# Fitting a nanobody to a nuclear transport factor 2 family protein

How can one binder suit a surface that is both greasy and charged? On this target, a nuclear transport factor 2 family protein from Nocardioidaceae, acidic residues share the site with methionines, aromatic rings and small alanines and glycines. A binder must cover nonpolar surface without crowding it or burying charges that have no partner.

The target sequence: MTDIEALTARLQRLEDIEAARNMHHVYAEILEEPNAKTVGQLFADDGVLRTPMGDFVGRDDIEGFYAMAFEADTSVKQHLIVNPKVISAEPGLVRLQSYFLYLGRGDDASVIGWGTYDDLIDVSGPDPLFREKTIGIIVGTTLEAGWKKVVQ

The starting nanobody: QVQLVESGGGVVQPGRSLRLSCAASGSVDSILFTGWYRQAPGKQRELVASIAVKKGKPNYADSVKGRFTISRDNSKNTMYLQMNSLKPEDTAVYYCYAVTKDKDSEDPFFWKLYWGQGTQVTVSS

The predicted pose of the binder on its target:
């Protein structure tokens, strides 16, 4: 491998990782003005979304999930996706693990919570696409109720 | 728990109509909204229509707008899907679903998703 080929490979790896990290900004922005079709377009045609409520396979199925989620949660909401860790970065394919903080202002309650994303992102095309996204929910509560005290 | 029982599927010619029913039982007061998914052979599952229990606001997939109408009889806890002008591409297993959220829950993020067993709709000459 020539020195130019080695440098080019290193640069491509950094560009792949940056494209994958930027996908978190794109995703969070879309969730602020929620539209299920727009969110579904962030997934590959055969993409997989794994949630605590089940797995959704393919873009049409995934759109259905986000449509249900946005209908169930009509609050003014914000997702802050933080601490992305690169788990692997092969040419055109990056895996990230991150946390998200959810803030929701609804008519009846304000909600705060956090969870995790495990994202496999295809960055080989002009726009990154989720190949797989796994959503974990760690905890959530209303601002009024606060965090439940752990009891034995 | 919520149990969902579908009925009304069958075989019809193109251009005809069918009406699907989904009767809910169990913890029905926890239902936020209910609706229909469908899955054709070899295709991805897709959301067809939904209706909010409290507000009665329906939503539809683009492929069925103007042809399908979802409604709910609150007194019977039964949801209906009126399918008019049926086309061969509407051939699928139709699944009723319900999304529930117990507002007395300690975790307001968690909803539950319940499915019926499915009913076959076949549109063919």
């Amino acid at each position: 491998m020539t020195d130019i080929e080695a440098l080019t490979a290193r640069l491509q790896r950094l560009e792949d990782i940056e494209a994958a990290r930027n996908m978190h900004h794109v995703y969070a922005e879309i969730l602020e003005e929620p539209n299920a079709k727009t969110v579904g377009q962030l997934f590959a045609d055969d993409g997989v979304l794994r949630t605590p409520m089940g797995d959704f396979v393919g873009r049409d199925d995934i759109e259905g999930f986000y449509a249900m989620a946005f209908e169930a949660d009509t609050s003014v909401k914000q997702h802050l996706i933080v601490n992305p860790k690169v788990i692997s970065a092969e040419p055109g394919l990056v895996r990230l693990q991150s946390y998200f903080l959810y803030l929701g202002r609804g008519d009846d309650a304000s909600v705060i919570g956090w969870g995790t994303y495990d994202d496999l992102i295809d960055v080989s095309g002009p726009d990154p696409l989720f190949r797989e996204k796994t959503i974990g929910i760690i905890v959530g509560t209303t601002l009024e109720a606060g965090w439940k005290k752990v009891v034995q | 728990q919520v149990q969902l029982v579908e009925s009304g599927g069958g075989v019809v010619q193109p251009g005809r109509s069918l009406r699907l029913s989904c009767a809910a039982s169990g913890s029905v007061d926890s239902i936020l909204f209910t609706g229909w998914y469908r899955q054709a052979p070899g295709k991805q599952r897709e959301l067809v229509a939904s209706i909010a229990v409290k507000k009665g606001k329906p939503n539809y997939a683009d492929s069925v707008k103007g042809r399908f109408t979802i409604s709910r009889d609150n007194s019977k806890n039964t949801m209906y899907l009126q399918m008019n002008s049926l086309k061969p591409e509407d051939t699928a297993v139709y699944y009723c679903y319900a999304v529930t959220k117990d507002k007395d829950s300690e975790d307001p993020f968690f909803w539950k998703l319940y499915w019926g067993q499915g009913t076959q709709v076949t549109v063919s000459s």

All structures here are computed, and the effect of each sequence change is inferred from a model's assessment of the interface, with nothing measured. Numbering runs sequentially along each chain, not by an antibody scheme.

At the start, the binder's framework residues Y37, Q44, R45 and L47 meet the target around D60, D61 and G64. Its CDR1 lies against target E71 and A72, while its CDR3 reaches from target M53 and M68 to the strand running from I137 to T141. Every mutation is in the binder and is made on the current lead, initially this design.

## 1. D107Y+F110L+W111I

What happens when CDR3 takes D107Y+F110L+W111I?

Result: Predicted affinity falls steeply, and the starting design remains the current lead. There, binder D107 grazes target G140, F110 rests against target I137, and W111 spreads over target M53, F65, A69 and A72. The variant swaps an acid for a ring and two rings for aliphatic chains. The model cannot place it reliably, so no new contacts reveal which mutation is costly.

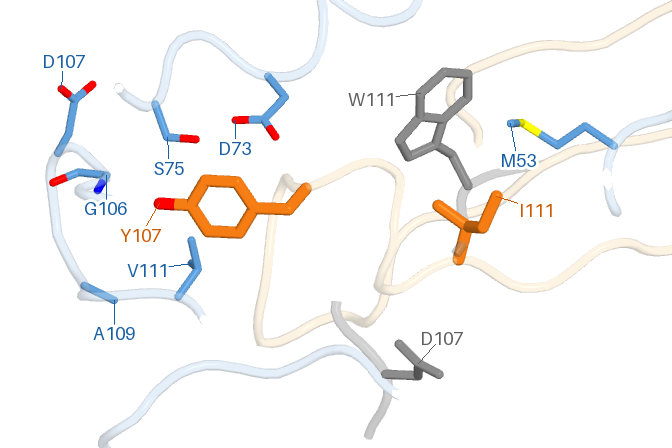
W111I and D107Y near target M53, D73 and V111, with old side chains in gray, new ones in orange and target residues in blue. Here and below, any dashes link polar atoms that lie close in one sampled model; the text follows the consensus of the predictions, so the two can differ.

## 2. W111R

How does the design fare with W111R alone?

Result: It is more likely to bind, by the model, and W111R is carried forward. The arginine only brushes target M53, giving up the tryptophan's broad nonpolar contact. Elsewhere, binder Y37 gains a hydrogen bond to the backbone of target G64 and binder V99 reaches target M53, while binder F33 leaves target M68. Perhaps removing the rigid ring lets its neighbours settle better. A side chain with many contacts is not necessarily the most suitable one.

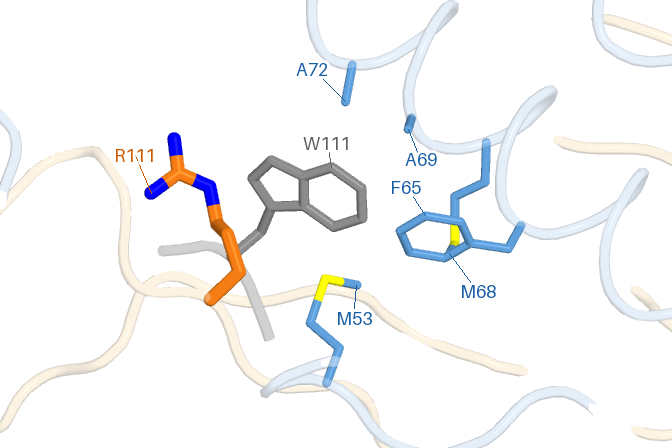
W111R beside target M53, F65, M68, A69 and A72.

## 3. A52G+V99F+F109L

What comes of A52G+V99F+F109L, one mutation in CDR2 and two in CDR3?

Result: The variant ranks better and becomes the current lead. Binder F99 keeps the valine's contact with target M53 and adds target A72, plausibly using room the tryptophan has vacated. Binder L109 loses target V139 but still fits among target Y102, V111, G113, I137 and G140, a largely nonpolar patch suited to leucine. Position 52 makes no lasting contact before or after. The gain belongs to the three together.

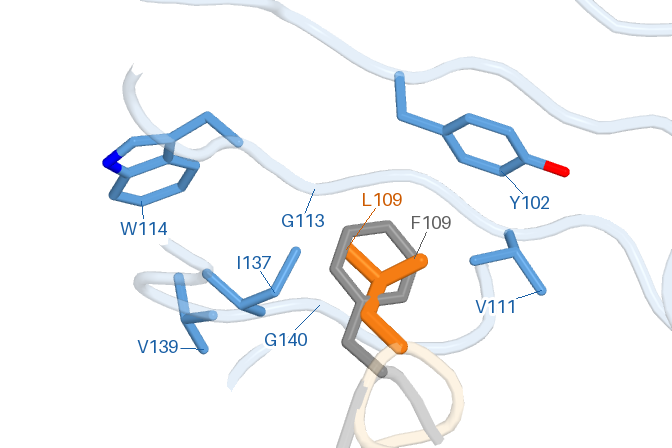
F109L among target Y102, V111, G113, I137, V139 and G140.

## 4. E106N+P108L+L113F

How does CDR3 respond to E106N+P108L+L113F?

Result: This design scores far below the current lead, and its position on the target becomes uncertain. In the lead, binder E106 has no regular partner, P108 sits against target V111, G140 and T141, and L113 against target M53, F56 and M68. Losing proline may loosen the loop, and phenylalanine may crowd a space that fits leucine, but neither idea is tested separately.

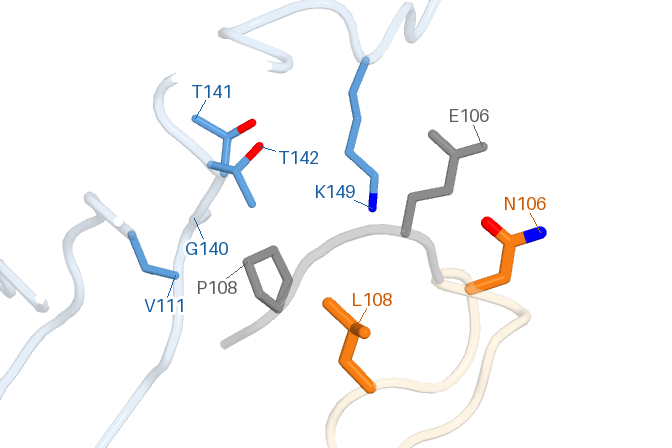
P108L and E106N, laid onto the earlier design's pose, near target V111, G140, T141 and K149.

## 5. Y97F+L113H

What does Y97F+L113H do at the base of CDR3?

Result: The model finds binding much less likely. Binder F97 touches target M68 as the tyrosine did. Binder H113 keeps target M53 and forms a hydrogen bond to its backbone, but loses target F56 and M68. Binder Y37 also shifts, losing its bonds to the backbone of target D61 and F65 and bonding to the D61 side chain instead. A new hydrogen bond may be poor compensation for lost nonpolar contact, though the missing tyrosine hydroxyl could matter too.

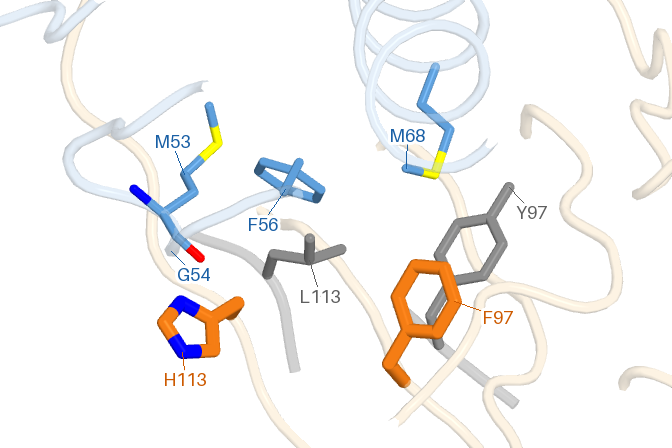
L113H and Y97F with target M53, G54, F56 and M68.

## 6. S105P+D107F+L109I

Where does S105P+D107F+L109I leave the design?

Result: It ranks far worse, with no dependable placement on the target. In the current lead, binder S105 makes no lasting contact, while binder D107 lies along target V139 and G140 and hydrogen-bonds to the G140 backbone. Phenylalanine has no polar group to offer an exposed strand edge. Isoleucine branches closer to the backbone than leucine and may fit the patch around target Y102 poorly, and the new proline could bend the loop.

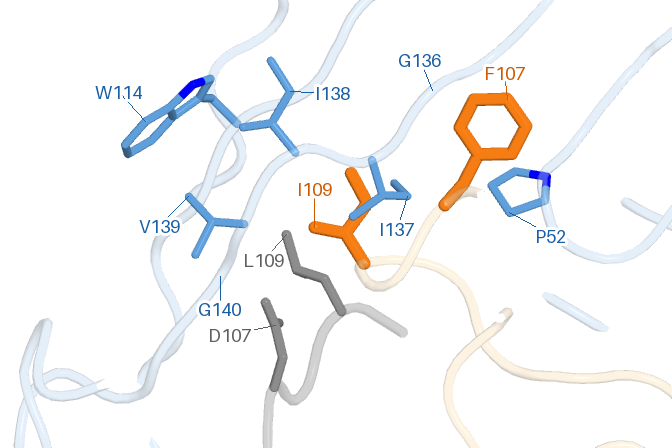
L109I and D107F, laid onto the earlier design's pose, near target W114 and I137 through G140.

## 7. D107S+L109I+R111L

And what of D107S+L109I+R111L?

Result: Predicted affinity drops sharply, and again the model finds no convincing arrangement. Serine keeps binder position 107 polar but may be too short to meet target G140, while leucine removes the charge at binder position 111, beside target M53. L109I is shared with trial 6, which makes it a suspect without establishing it as the cause.

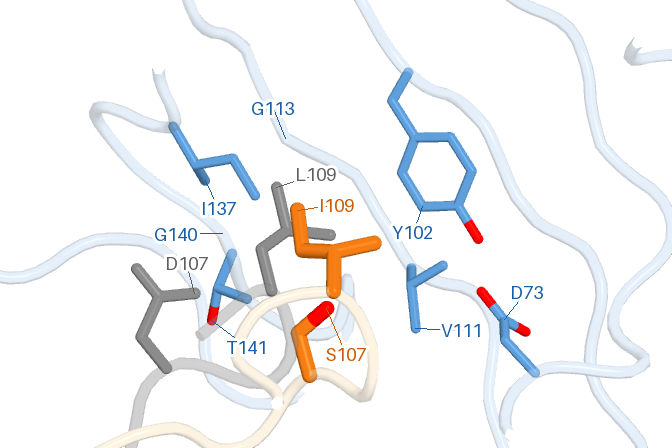
L109I and D107S with target Y102, V111, G113, I137 and G140.

## 8. F99V+P108S+R111W

What follows from F99V+P108S+R111W, which includes two returns to starting residues?

Result: The variant scores well below the current lead, a large loss. Binder W111 recovers target M53, F65, A69 and A72, but V99 only skims target M68 and A72. Binder S108 loses the proline's contacts with target V111, G140 and T141, and neighbouring binder D107 loses its bond to the target G140 backbone. This suggests that proline holds the loop against the strand, although both reversions may contribute to the drop.

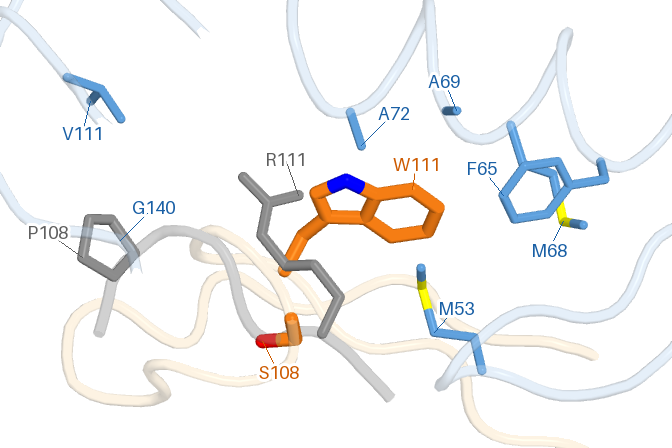
R111W and P108S with target M53, F65, A69, A72, V111 and G140.

## 9. N59K+Y97F+L113T

How does N59K+Y97F+L113T compare with the current lead?

Result: By the model, it is far less likely to bind. In CDR2, K59 gives up the asparagine's hydrogen bond to target E71 and lies against target G64, forming no salt bridge. Binder T113 bonds to the target M53 backbone but loses target F56 and M68, and binder Y37 loses its backbone partners, much as in trial 5. Both trials include Y97F, which retains its contact with target M68, so the effects of positions 97 and 113 remain entangled.

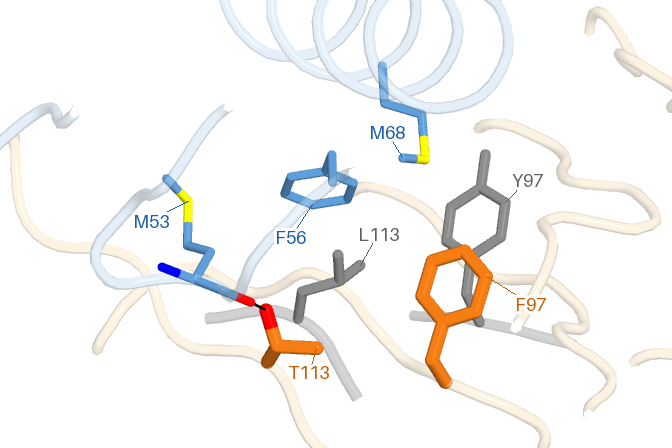
L113T and Y97F beside target M53, F56 and M68.

## 10. N59R

What difference does N59R make in CDR2?

Result: The ranking is essentially unchanged, and N59 stays. Binder R59 lies against target E71 and replaces a hydrogen bond with a salt bridge. The gain in attraction may be offset by the cost of pulling two charges from water and restraining a long side chain.

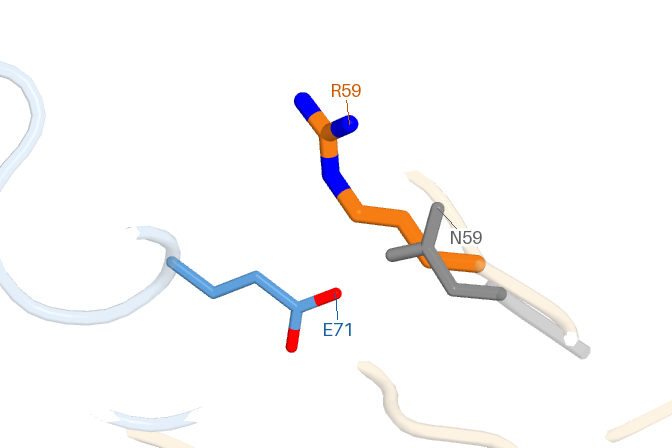
N59R next to target E71.

## 11. F33V+E106D

What is the effect of shortening two side chains with F33V+E106D?

Result: Predicted affinity rises markedly, and this becomes the current lead. In CDR1, V33 keeps the phenylalanine's contacts with target E71 and A72. In CDR3, D106 forms a salt bridge with target K148, where the glutamate had no regular partner. Binder L32 now reaches target A72, F99 reaches target A69, and Y37 lies against target D61. The smaller valine may let the binder sit closer to the helix, but either mutation could contribute.

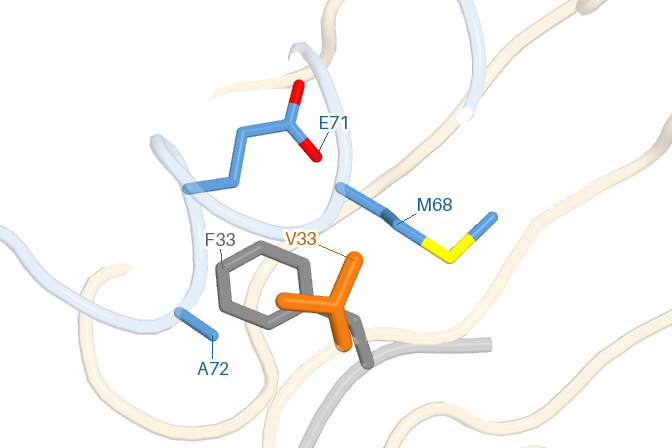
F33V beside target M68, E71 and A72.

## 12. F99W+K112I+L113M

How does CDR3 take F99W+K112I+L113M?

Result: The design ranks worse and is set aside. Binder W99 adds target F65 to the phenylalanine's contacts with target M53, M68, A69 and A72. Binder M113 keeps the leucine's partners, and I112 brushes target M53 as the lysine did. The contacts do not explain the decline; crowding by tryptophan or methionine's greater flexibility are possibilities.

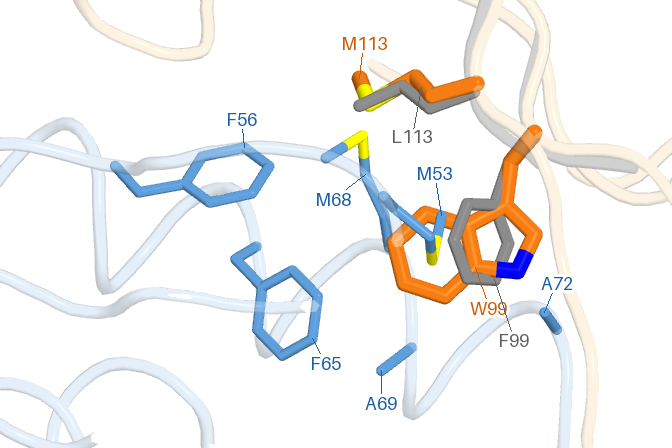
F99W and L113M among target M53, F56, F65, M68, A69 and A72.

## 13. D106Q

What changes with D106Q?

Result: Predicted affinity holds about level, and D106 is retained. The neutral glutamine loses the salt bridge with target K148 and finds no replacement, so that bridge appears dispensable. This points toward F33V as the source of the gain in trial 11, although F33V is never tried alone.

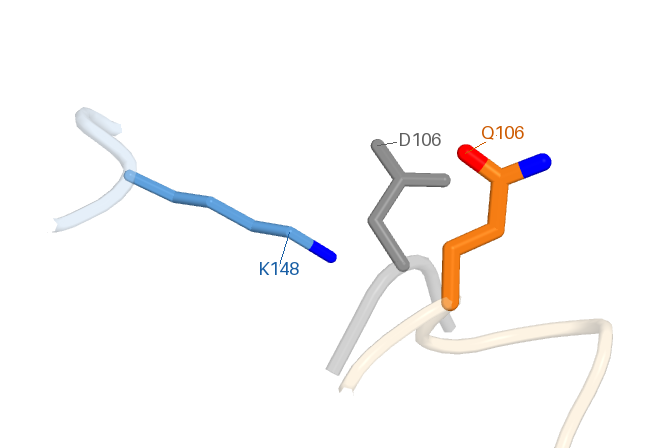
D106Q near target K148.

## 14. K57R+D107N+F110M

How does the model judge K57R+D107N+F110M?

Result: It scores about even with the current lead, which is kept. Binder N107 preserves the aspartate's contacts with target V139 and G140, including the backbone hydrogen bond, so shape and polarity seem to matter more here than charge. Binder M110 touches target I137 but no longer I138. In CDR2, R57 just reaches target E71, where the lysine made no lasting contact.

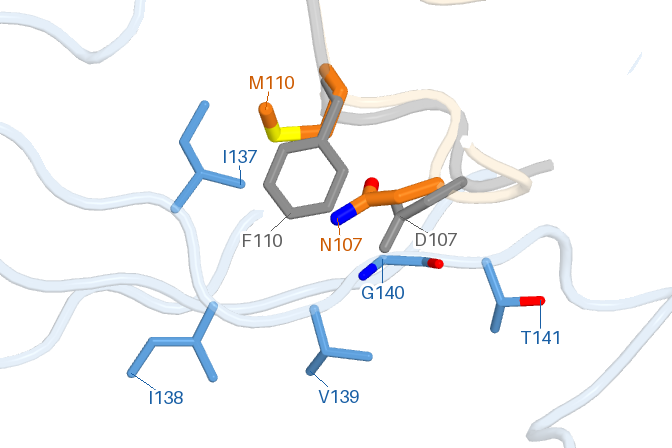
D107N and F110M along target I137 through T141.

## 15. D107N+F110G

What if the side chain at 110 is removed entirely, in D107N+F110G?

Result: The model finds binding about as likely as before, and the current lead stands. Binder G110 loses the ring's contacts with target I137 and I138, while N107 bonds to the backbone of both target I138 and G140. The ring therefore seems optional, at least alongside N107, whose extra bond may compensate.

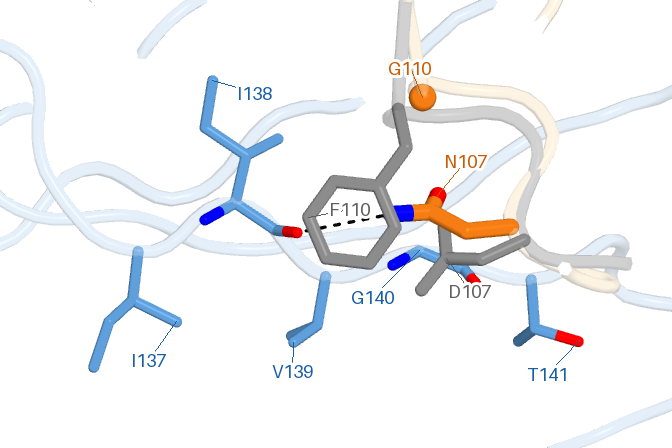
D107N and F110G along target I137 through T141.

## What this target wants

The best design overall comes from trial 11 and carries F33V+A52G+V99F+E106D+F109L+W111R. It ranks far better than the start, with a confidently predicted interface.

Its sequence: QVQLVESGGGVVQPGRSLRLSCAASGSVDSILVTGWYRQAPGKQRELVASIGVKKGKPNYADSVKGRFTISRDNSKNTMYLQMNSLKPEDTAVYYCYAFTKDKDSDDPLFRKLYWGQGTQVTVSS

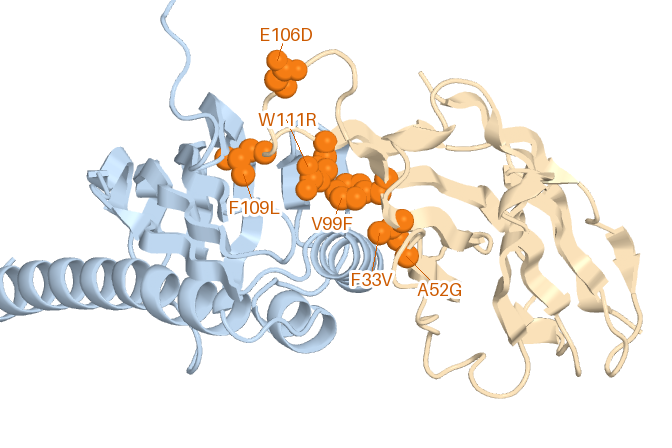
The final complex, with the target in pale blue, the binder in pale orange and side chains that differ from the start as orange spheres.

The predictions favor closely fitting nonpolar side chains around target M53, F56, M68 and A72: binder F99 and L113, with Y97 alongside and a small V33 against the helix. Arginine is preferred to tryptophan at binder position 111, the only gain traced to a single mutation. The framework supplies polar contacts, with binder Y37 and Q44 bonding to the target backbone and R45 pairing with target D61, though these positions are never varied.

Along the target strand ending in G140 and T141, the predictions favor binder aspartate or asparagine at 107, proline at 108 and leucine at 109. Binder positions 59, 106 and 110 tolerate some substitutions, and salt bridges to target E71 or K148 bring no clear predicted benefit.

They argue against rings or serine at binder position 107, isoleucine at 109, and replacing Y97, P108 or L113. Each warning rests on combined mutations, so it marks a risk without proving a cause. Above all, the predictions favor side chains that fit their space over those that merely add contacts.